The target was ABC-three component system middle component 7 from Selenomonas, possibly a single domain of it.

Target sequence: MRFPSKFTPYANSIFIYFPKILSLLNERDRTPAELIDELQIEAQELGDFISALNCLYALRQIDFNEKGMALHYVDKT

Starting nanobody, numbered sequentially rather than by an antibody scheme: EVQLVESGGGLVQAGESLRLSCAASGSIFNILAMGWYRQPPGKQREGVAAILSTGSTNYAESVKGRFAISKANAKNTVYLQMNSLRPEDTAVYYCKVQLFLGEYWGQGTQVTVSS

The two are predicted to dock like this:
């Protein structure tokens, strides 16, 4: 029995960014550009990385900080 | 919002060079990437080159070694140096700017390479 392999690999690839993004934002607020630099995101990864950020934003896990310049982890521990 | 001003297109002979530029203005805080796409006559738009805020670059295989993307951070401007142009490089070239919550496209500039 075969599942749709295209959808499954794509979903798994964006989820790998979630703990990395949240770990950095747990330390302090960071701009998306700072996240790209510190996670060493390459140009071919950018689409998946943006999708991961947008997903975290839609799930209300991250938001812009008060000045709107950096991302903030909403429920950090 | 973001405004993009493209320039540098035109008509050239095969083997010659062109340099495209694209200046971004407006709400351009936190640009993550800038790049170039092209649409050849009767074909779908395809990626040409991209440069990230970190300086990391990516090129379509068909242009590697001939095209070079660069940026001037102080001007929020991206450049595409196109060397050793071929008739198959003929297309409308579009600048793209990627932000976290959006992407923006230029209006396109025609590049025509005659044999």
């Amino acid at each position: 029995m075969r599942f749709p392999s295209k959808f499954t690999p794509y979903a798994n690839s964006i989820f790998i960014y979630f703990p990395k993004i949240l770990s950095l934002l747990n330390e302090r607020d960071r701009t998306p550009a700072e996240l790209i630099d510190e996670l060493q995101i390459e140009a071919q990864e950018l689409g998946d990385f943006i999708s991961a950020l947008n997903c975290l934003y839609a799930l209300r896990q991250i938001d812009f900080n008060e000045k709107g310049m950096a991302l903030h982890y909403v429920d950090k521990t | 919002e973001v405004q993009l001003v493209e320039s540098g297109g035109g008509l050239v002979q095969a083997g010659e060079s062109l340099r495209l530029s694209c200046a971004a203005s407006g709400s351009i805080f936190n640009i993550l990437a800038m790049g170039w796409y092209r649409q050849p006559p009767g074909k779908q738009r395809e990626g040409v080159a991209a440069i990230l805020s970190t300086g990391s670059t990516n090129y379509a295989e068909s242009v590697k070694g001939r095209f070079a993307i660069s940026k001037a951070n102080a001007k929020n401007t991206v450049y595409l140096q196109m060397n050793s142009l071929r008739p198959e490089d003929t297309a409308v070239y579009y600048c793209k700017v990627q932000l976290f919550l959006g992407e923006y496209w230029g209006q396109g500039t025609q590049v025509t390479v005659s044999s």

All structures and effects on binding described here were computed, not measured.

## Mutant 1: L99K

The L99K variant was predicted to bind about as well as the incumbent, the best design so far, which at this stage was the starting nanobody. Neither Leu99 nor Lys99, in the binder's CDR3, made steady contact with the target, which probably explained why the added charge mattered little. The replacement was not kept.

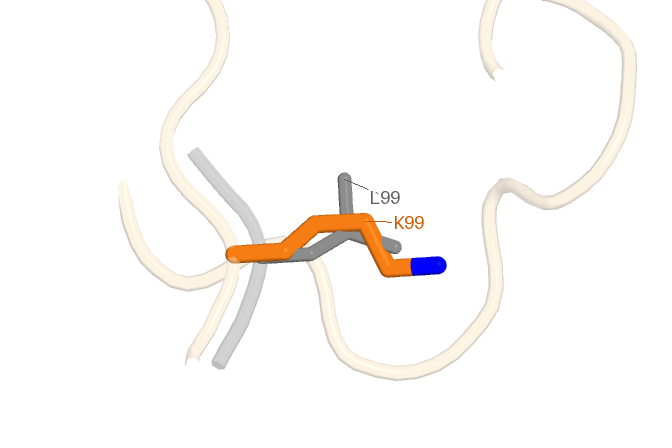
L99K, with no target residue near enough to draw; close-ups show old side chains in gray, new ones in orange and target residues in blue. In every panel, a dashed line is a polar contact in that particular model; the text follows the consensus of the predictions, so the two can differ.

## Mutant 2: T57I

The computed effect of T57I on binding was negligible, and the incumbent stood. Thr57 in CDR2 only grazed target Ala43, as did Ile57, so exchanging the hydroxyl for more hydrocarbon produced no new packing.

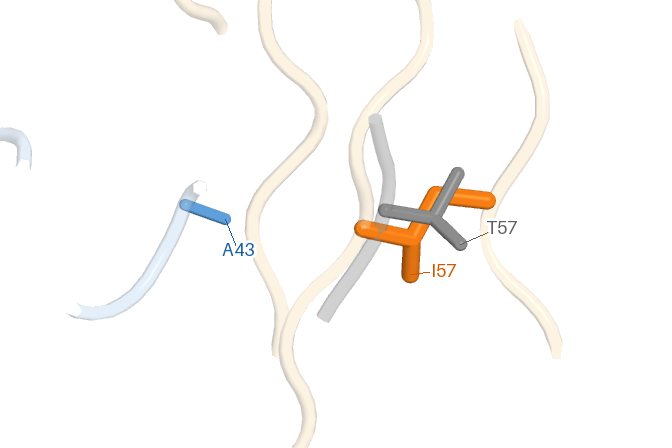
T57I beside target Ala43.

## Mutant 3: L32F and N58V

With L32F and N58V, predicted binding fell far below the incumbent's. Leu32 in CDR1 had packed against target Pro32, Ala33, Ile36 and Ile50, while Asn58 in CDR2 had brushed target Ala43 and Gln44. The mutant could not be placed reliably on the target and was discarded. A rigid ring may have crowded the leucine's hydrophobic site, but the two replacements were not separated.

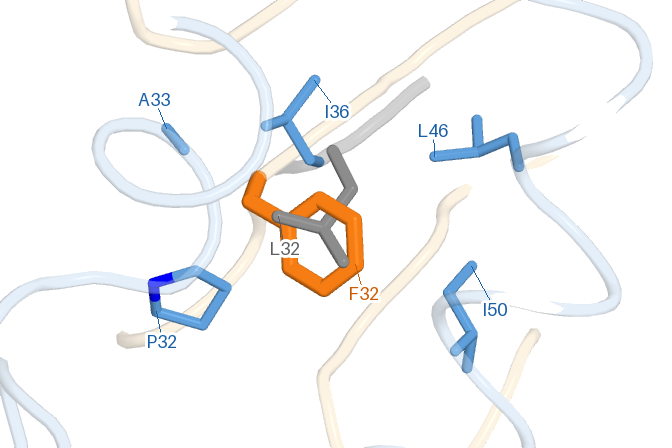
L32F with target Pro32, Ala33, Ile36, Leu46 and Ile50.

## Mutant 4: L32Y and F100I

The variant carrying L32Y and F100I was predicted to associate far less readily than the incumbent. Besides altering the Leu32 site, it removed the CDR3 ring that had lain against target Pro32, Leu53, Asn54, Tyr57, Phe64 and Leu71. No dependable complex emerged, and neither replacement was kept. One hydrophobic anchor had grown and the other had shrunk, so either could have spoiled the fit.

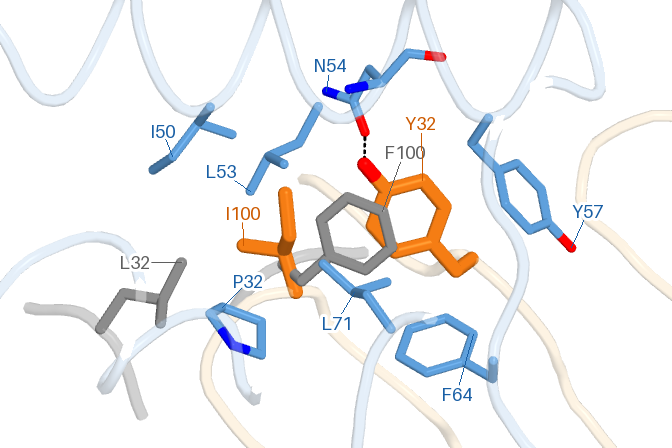
F100I and L32Y with target Pro32, Ile50, Leu53, Asn54, Tyr57, Phe64 and Leu71.

## Mutant 5: S56F

S56F worsened predicted affinity and was dropped. Ser56 in CDR2 had formed hydrogen bonds with target Glu42 and the backbone of target Ala43. The mutant's placement was uncertain, but phenylalanine lacks a hydroxyl and presumably brought unwelcome bulk to a site suited to a small polar group.

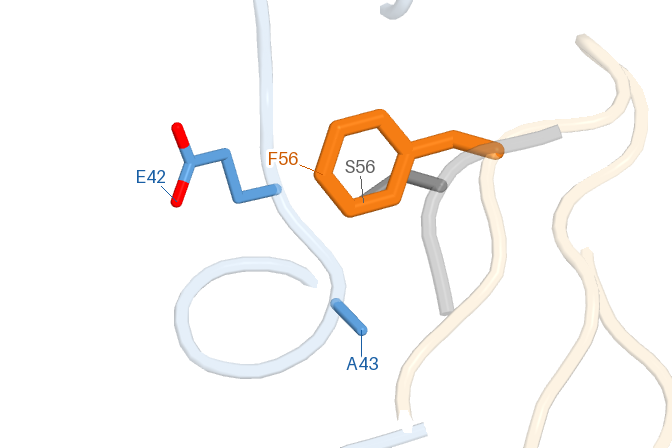
S56F beside target Glu42 and Ala43.

## Mutant 6: T54K

The T54K variant was a weaker predicted binder than the incumbent and was set aside. Thr54 in CDR2 had rested against target Ile36 and Asp37. Although lysine could in principle pair with the aspartate, no reliable binding geometry was found. The long, flexible side chain may have been a poor substitute for compact threonine.

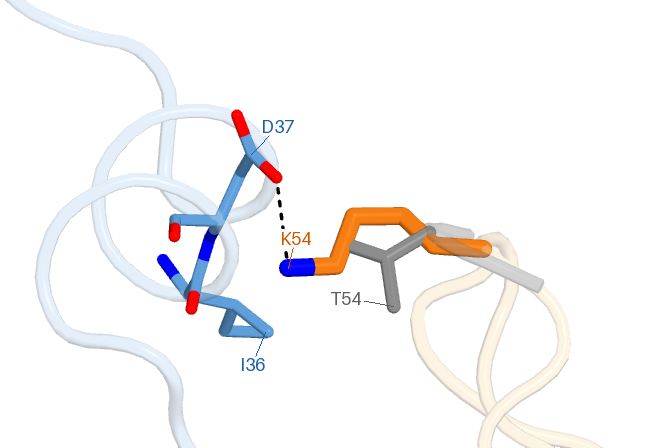
T54K beside target Ile36 and Asp37.

## Mutant 7: F100I

The modelled effect of F100I alone was unfavorable, and the incumbent remained. The complex became uncertain, suggesting that isoleucine, though hydrophobic, could not span the surface that Phe100 had covered around target Leu53, Phe64 and Leu71. The decline was smaller than in mutant 4, implying that L32Y had added a penalty there.

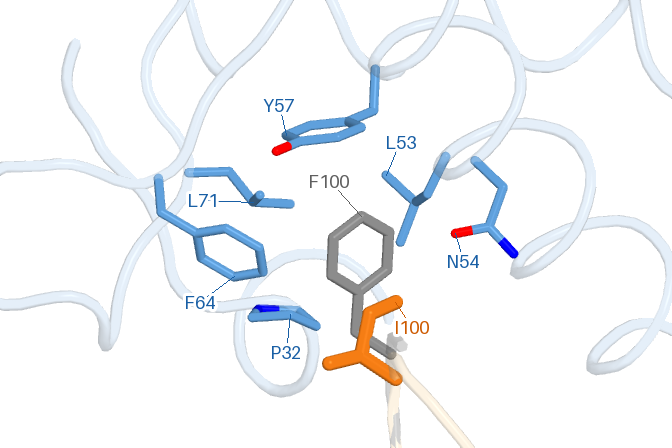
F100I with target Pro32, Leu53, Asn54, Tyr57, Phe64 and Leu71.

## Mutant 8: S53F and L99K

With S53F and L99K, predicted binding rose above the incumbent's. Ser53 in CDR2 had only skimmed target Ala33 and Ile36, whereas Phe53 packed against both. Lys99 still had no steady partner, and L99K alone had been neutral, so the gain probably came from the ring covering this nonpolar helical surface. It came despite binder Leu32 losing target Ile50 and binder Thr54 losing target Ile36 and Asp37. Both replacements were carried forward in the new incumbent.

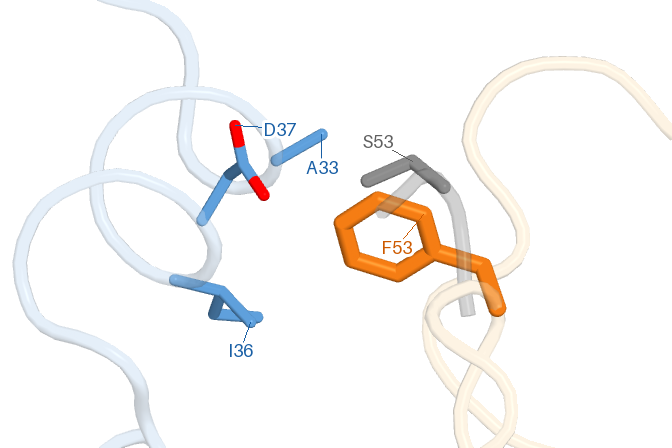
S53F with target Ala33, Ile36 and Asp37.

## Mutant 9: N58W and K96T

The variant with N58W and K96T was predicted to associate about as readily as the incumbent. Asn58 had by now settled against target Phe3, Ala43 and Gln44; Trp58 retained Phe3 and Gln44. In CDR3, Thr96 grazed target Met1 just as Lys96 had. Elsewhere, binder Tyr37 gained packing with target Phe3 and a hydrogen bond to the backbone of target Arg2, while binder Gln98 bonded to the backbone of target Met1. Why these additions brought no advantage was unclear, and neither replacement was kept.

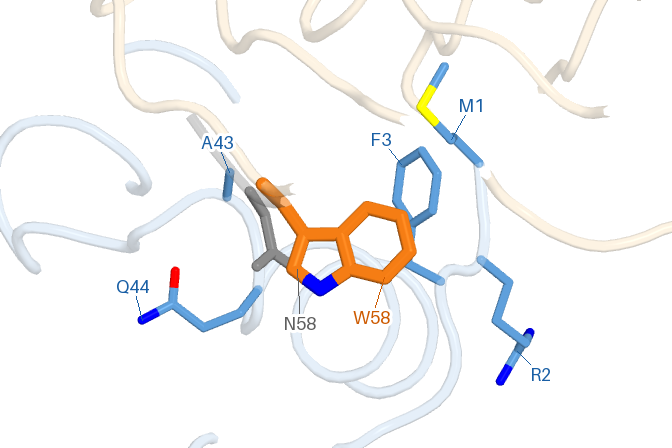
N58W with target Met1, Arg2, Phe3, Ala43 and Gln44.

## Mutant 10: Y59S

Y59S left predicted affinity essentially unchanged and was not adopted. Tyr59 in CDR2 had made only glancing contact with target Phe3, and Ser59 had no steady partner. The ring apparently contributed little at this edge of the interface.

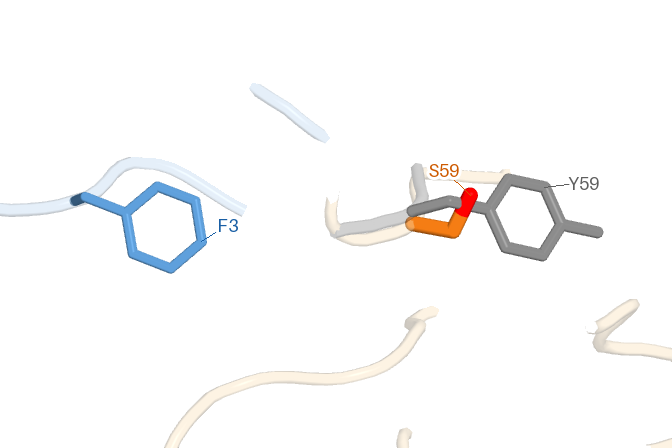
Y59S near target Phe3.

## Mutant 11: A50V and Y59W

The variant combining A50V and Y59W was roughly equivalent to the incumbent in predicted binding. In CDR2, Ala50 had packed against target Met1, whereas Val50 merely brushed target Ala43. Trp59 lost the tyrosine's marginal contact with target Phe3. Neither larger side chain found substantial new packing, and the incumbent stood.

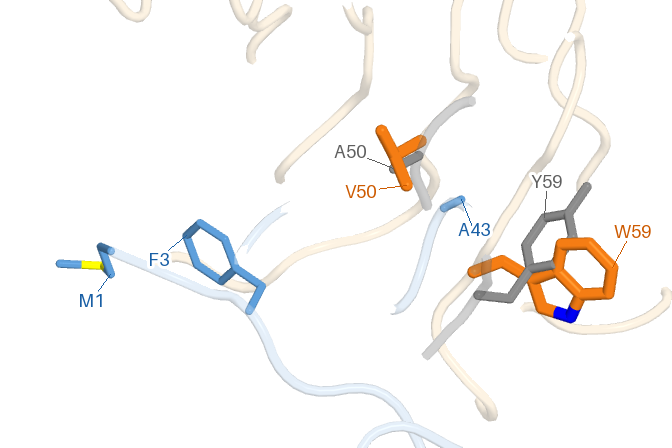
A50V and Y59W with target Met1, Phe3 and Ala43.

## Mutant 12: L52V

The computed effect of L52V on binding was favorable, and this mutant became the incumbent. Leu52 in CDR2 had packed against target Glu42, Ala43 and Leu46, while Val52 retained only Ala43. The contacts alone therefore did not explain the gain. The shorter side chain may have let the surrounding loop sit more comfortably against the target.

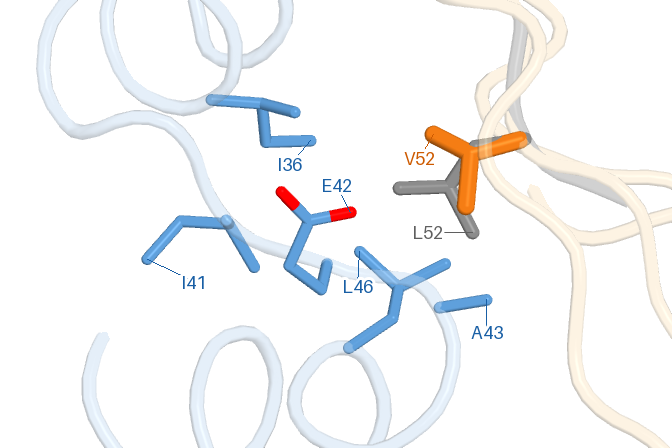
L52V with target Ile36, Ile41, Glu42, Ala43 and Leu46.

## Mutant 13: A33T and L101M

With A33T and L101M, predicted binding dropped sharply, and both were discarded. Binder Ala33 in CDR1 had lain at the fringe of target Leu46, and Leu101 in CDR3 had packed against target Phe64. The mutant had no well-defined position on the target. Threonine's extra bulk or methionine's flexibility could have been responsible, but neither was tested alone.

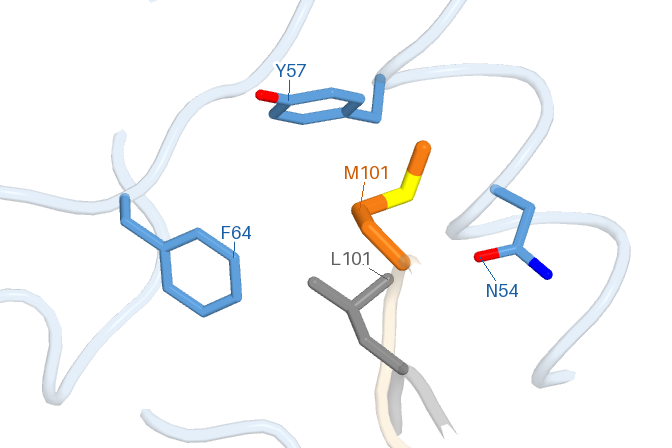
L101M with target Asn54, Tyr57 and Phe64.

## Mutant 14: F100H

The F100H variant was predicted to associate far less readily than the incumbent and was not retained. Phe100 had been seated against target Pro32, Leu53, Asn54, Phe64 and Leu71, and histidine gave no trustworthy arrangement. Its smaller, polar ring probably suited this largely hydrophobic site poorly. Together with F100I, this suggested that neither aromaticity nor hydrophobicity alone was sufficient.

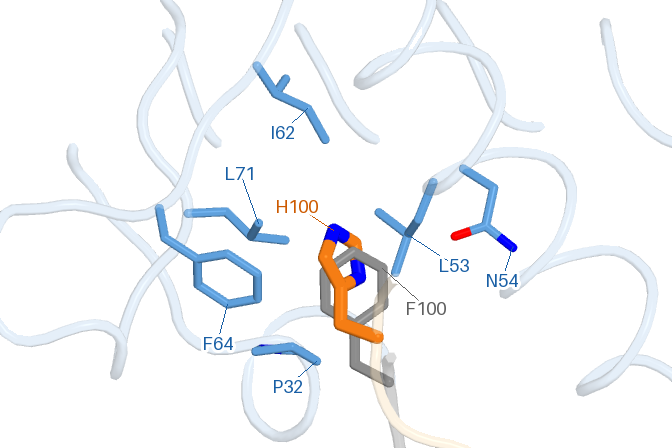
F100H with target Pro32, Leu53, Asn54, Ile62, Phe64 and Leu71.

## Mutant 15: L101E

L101E greatly worsened predicted affinity, leaving the incumbent in place. Leu101 had offered a nonpolar surface to target Phe64, and with glutamate the complex could not be modelled convincingly. A carboxylate is costly to strip of water, and an aromatic face would probably have offered little in return.

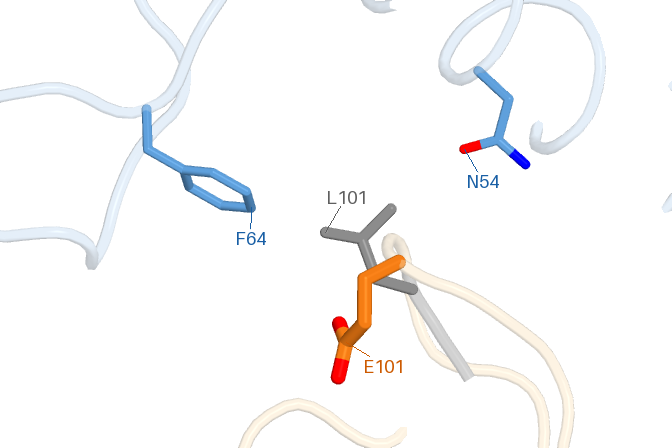
L101E beside target Asn54 and Phe64.

## Mutant 16: L101P

The L101P variant was a far stronger predicted binder than the incumbent and succeeded it. Pro101 packed against target Phe64, as leucine had, while binder Ala50 and Asn58 regained packing with target Met1 and Phe3, respectively. Proline kept the contact nonpolar and restricts backbone motion, so it may have held CDR3 and the neighboring Phe100 in a suitable shape. The local contact alone did not account for so large a gain.

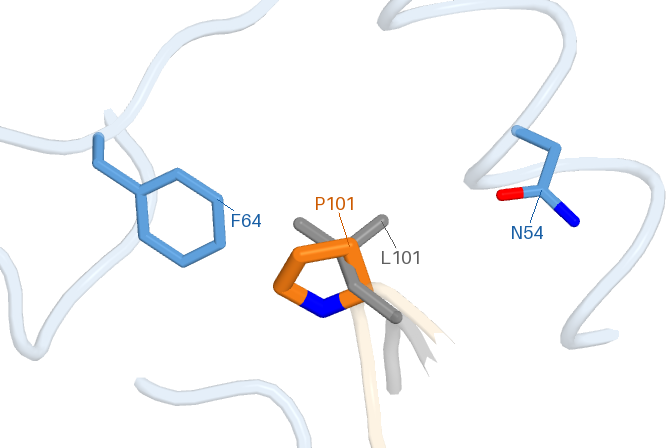
L101P beside target Asn54 and Phe64.

## Mutant 17: Y59R

The modelled effect of Y59R on binding was close to nil, and it was not kept. Arg59 lost the tyrosine's faint contact with target Phe3, and binder Asn58 also ceased to pack there. As with serine and tryptophan, the side chain at position 59 had no steady partner, consistent with a peripheral site.

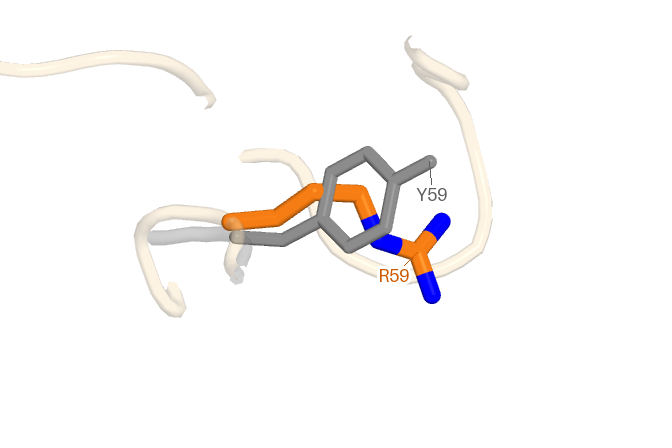
Y59R, with no target residue near enough to draw.

## Mutant 18: V52F

With V52F, predicted binding was far below the incumbent's, and the replacement was dropped. Val52 had packed against target Ala43, but the phenylalanine mutant could not be positioned with confidence. The ranking of valine over leucine, and far over phenylalanine, suggested limited room beside this target loop.

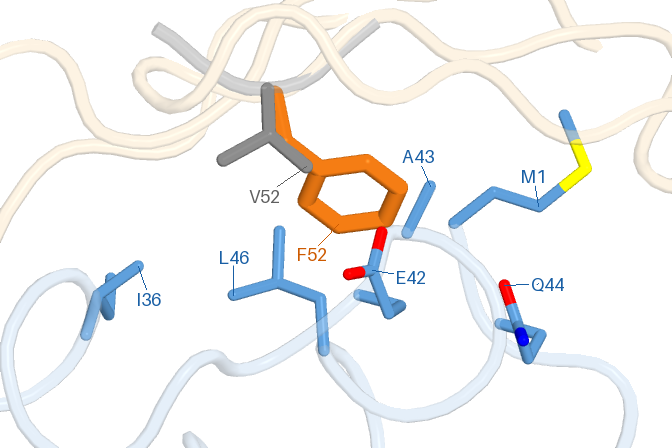
V52F laid onto the earlier design's pose, with target Met1, Ile36, Glu42, Ala43, Gln44 and Leu46.

## Mutant 19: L32G

The L32G variant was predicted to associate far less readily than the incumbent and was discarded. Leu32 had covered target Pro32, Ala33 and Ile36; with glycine, no credible complex was obtained. Removing the side chain probably left this patch uncovered and may have loosened CDR1. Given the earlier aromatic variants, a medium-sized aliphatic residue appeared the best match.

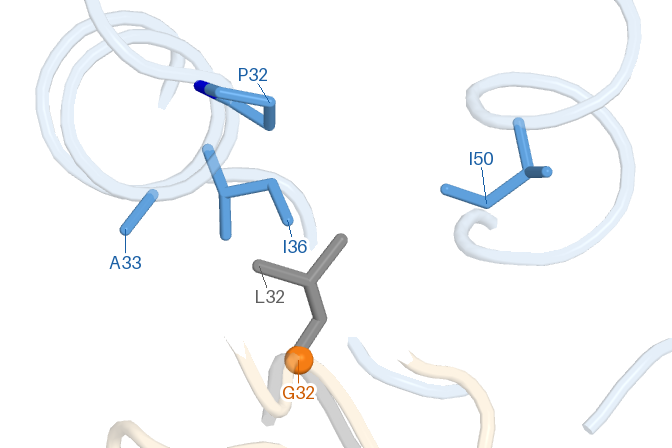
L32G laid onto the earlier design's pose, with target Pro32, Ala33, Ile36 and Ile50.

## Final design and target preferences

The best design overall was mutant 16, carrying L52V, S53F, L99K and L101P. It was predicted to bind far better than the starting nanobody, with a confidently modelled interface.

Final sequence: EVQLVESGGGLVQAGESLRLSCAASGSIFNILAMGWYRQPPGKQREGVAAIVFTGSTNYAESVKGRFAISKANAKNTVYLQMNSLRPEDTAVYYCKVQKFPGEYWGQGTQVTVSS

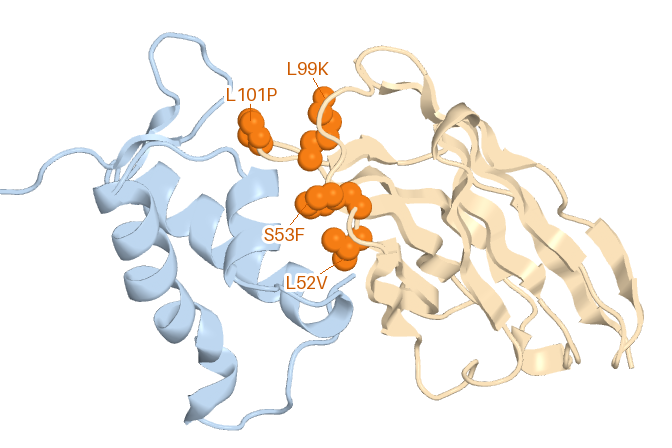
The whole final complex, with the target in pale blue, the binder in pale orange and side chains differing from the start as orange spheres.

The predictions favored closely fitted hydrophobic side chains. In CDR3, these were Phe100 against target Pro32, Leu53, Asn54, Phe64 and Leu71, and the rigid Pro101 against target Phe64. Binder Leu32 and Phe53 together covered the target helix at Ala33 and Ile36. At the target's Glu42–Ala43 loop, the favored residues were a compact valine at binder position 52 and a hydrogen-bonding serine at 56.

Further packing joined binder Tyr37 and Ala50 to target Met1, binder Asn58 to target Phe3, Ala43 and Gln44, and binder Gln98 to target Ile50. The replacements tried at binder positions 57, 59 and 99 made little apparent difference.

The predictions disfavored a bulky ring at binder position 52 or 56, lysine at 54 in the starting design, smaller or more polar residues at 100, and glutamate at 101. At position 32, they argued against glycine and, less certainly because those replacements came in pairs, against aromatic rings.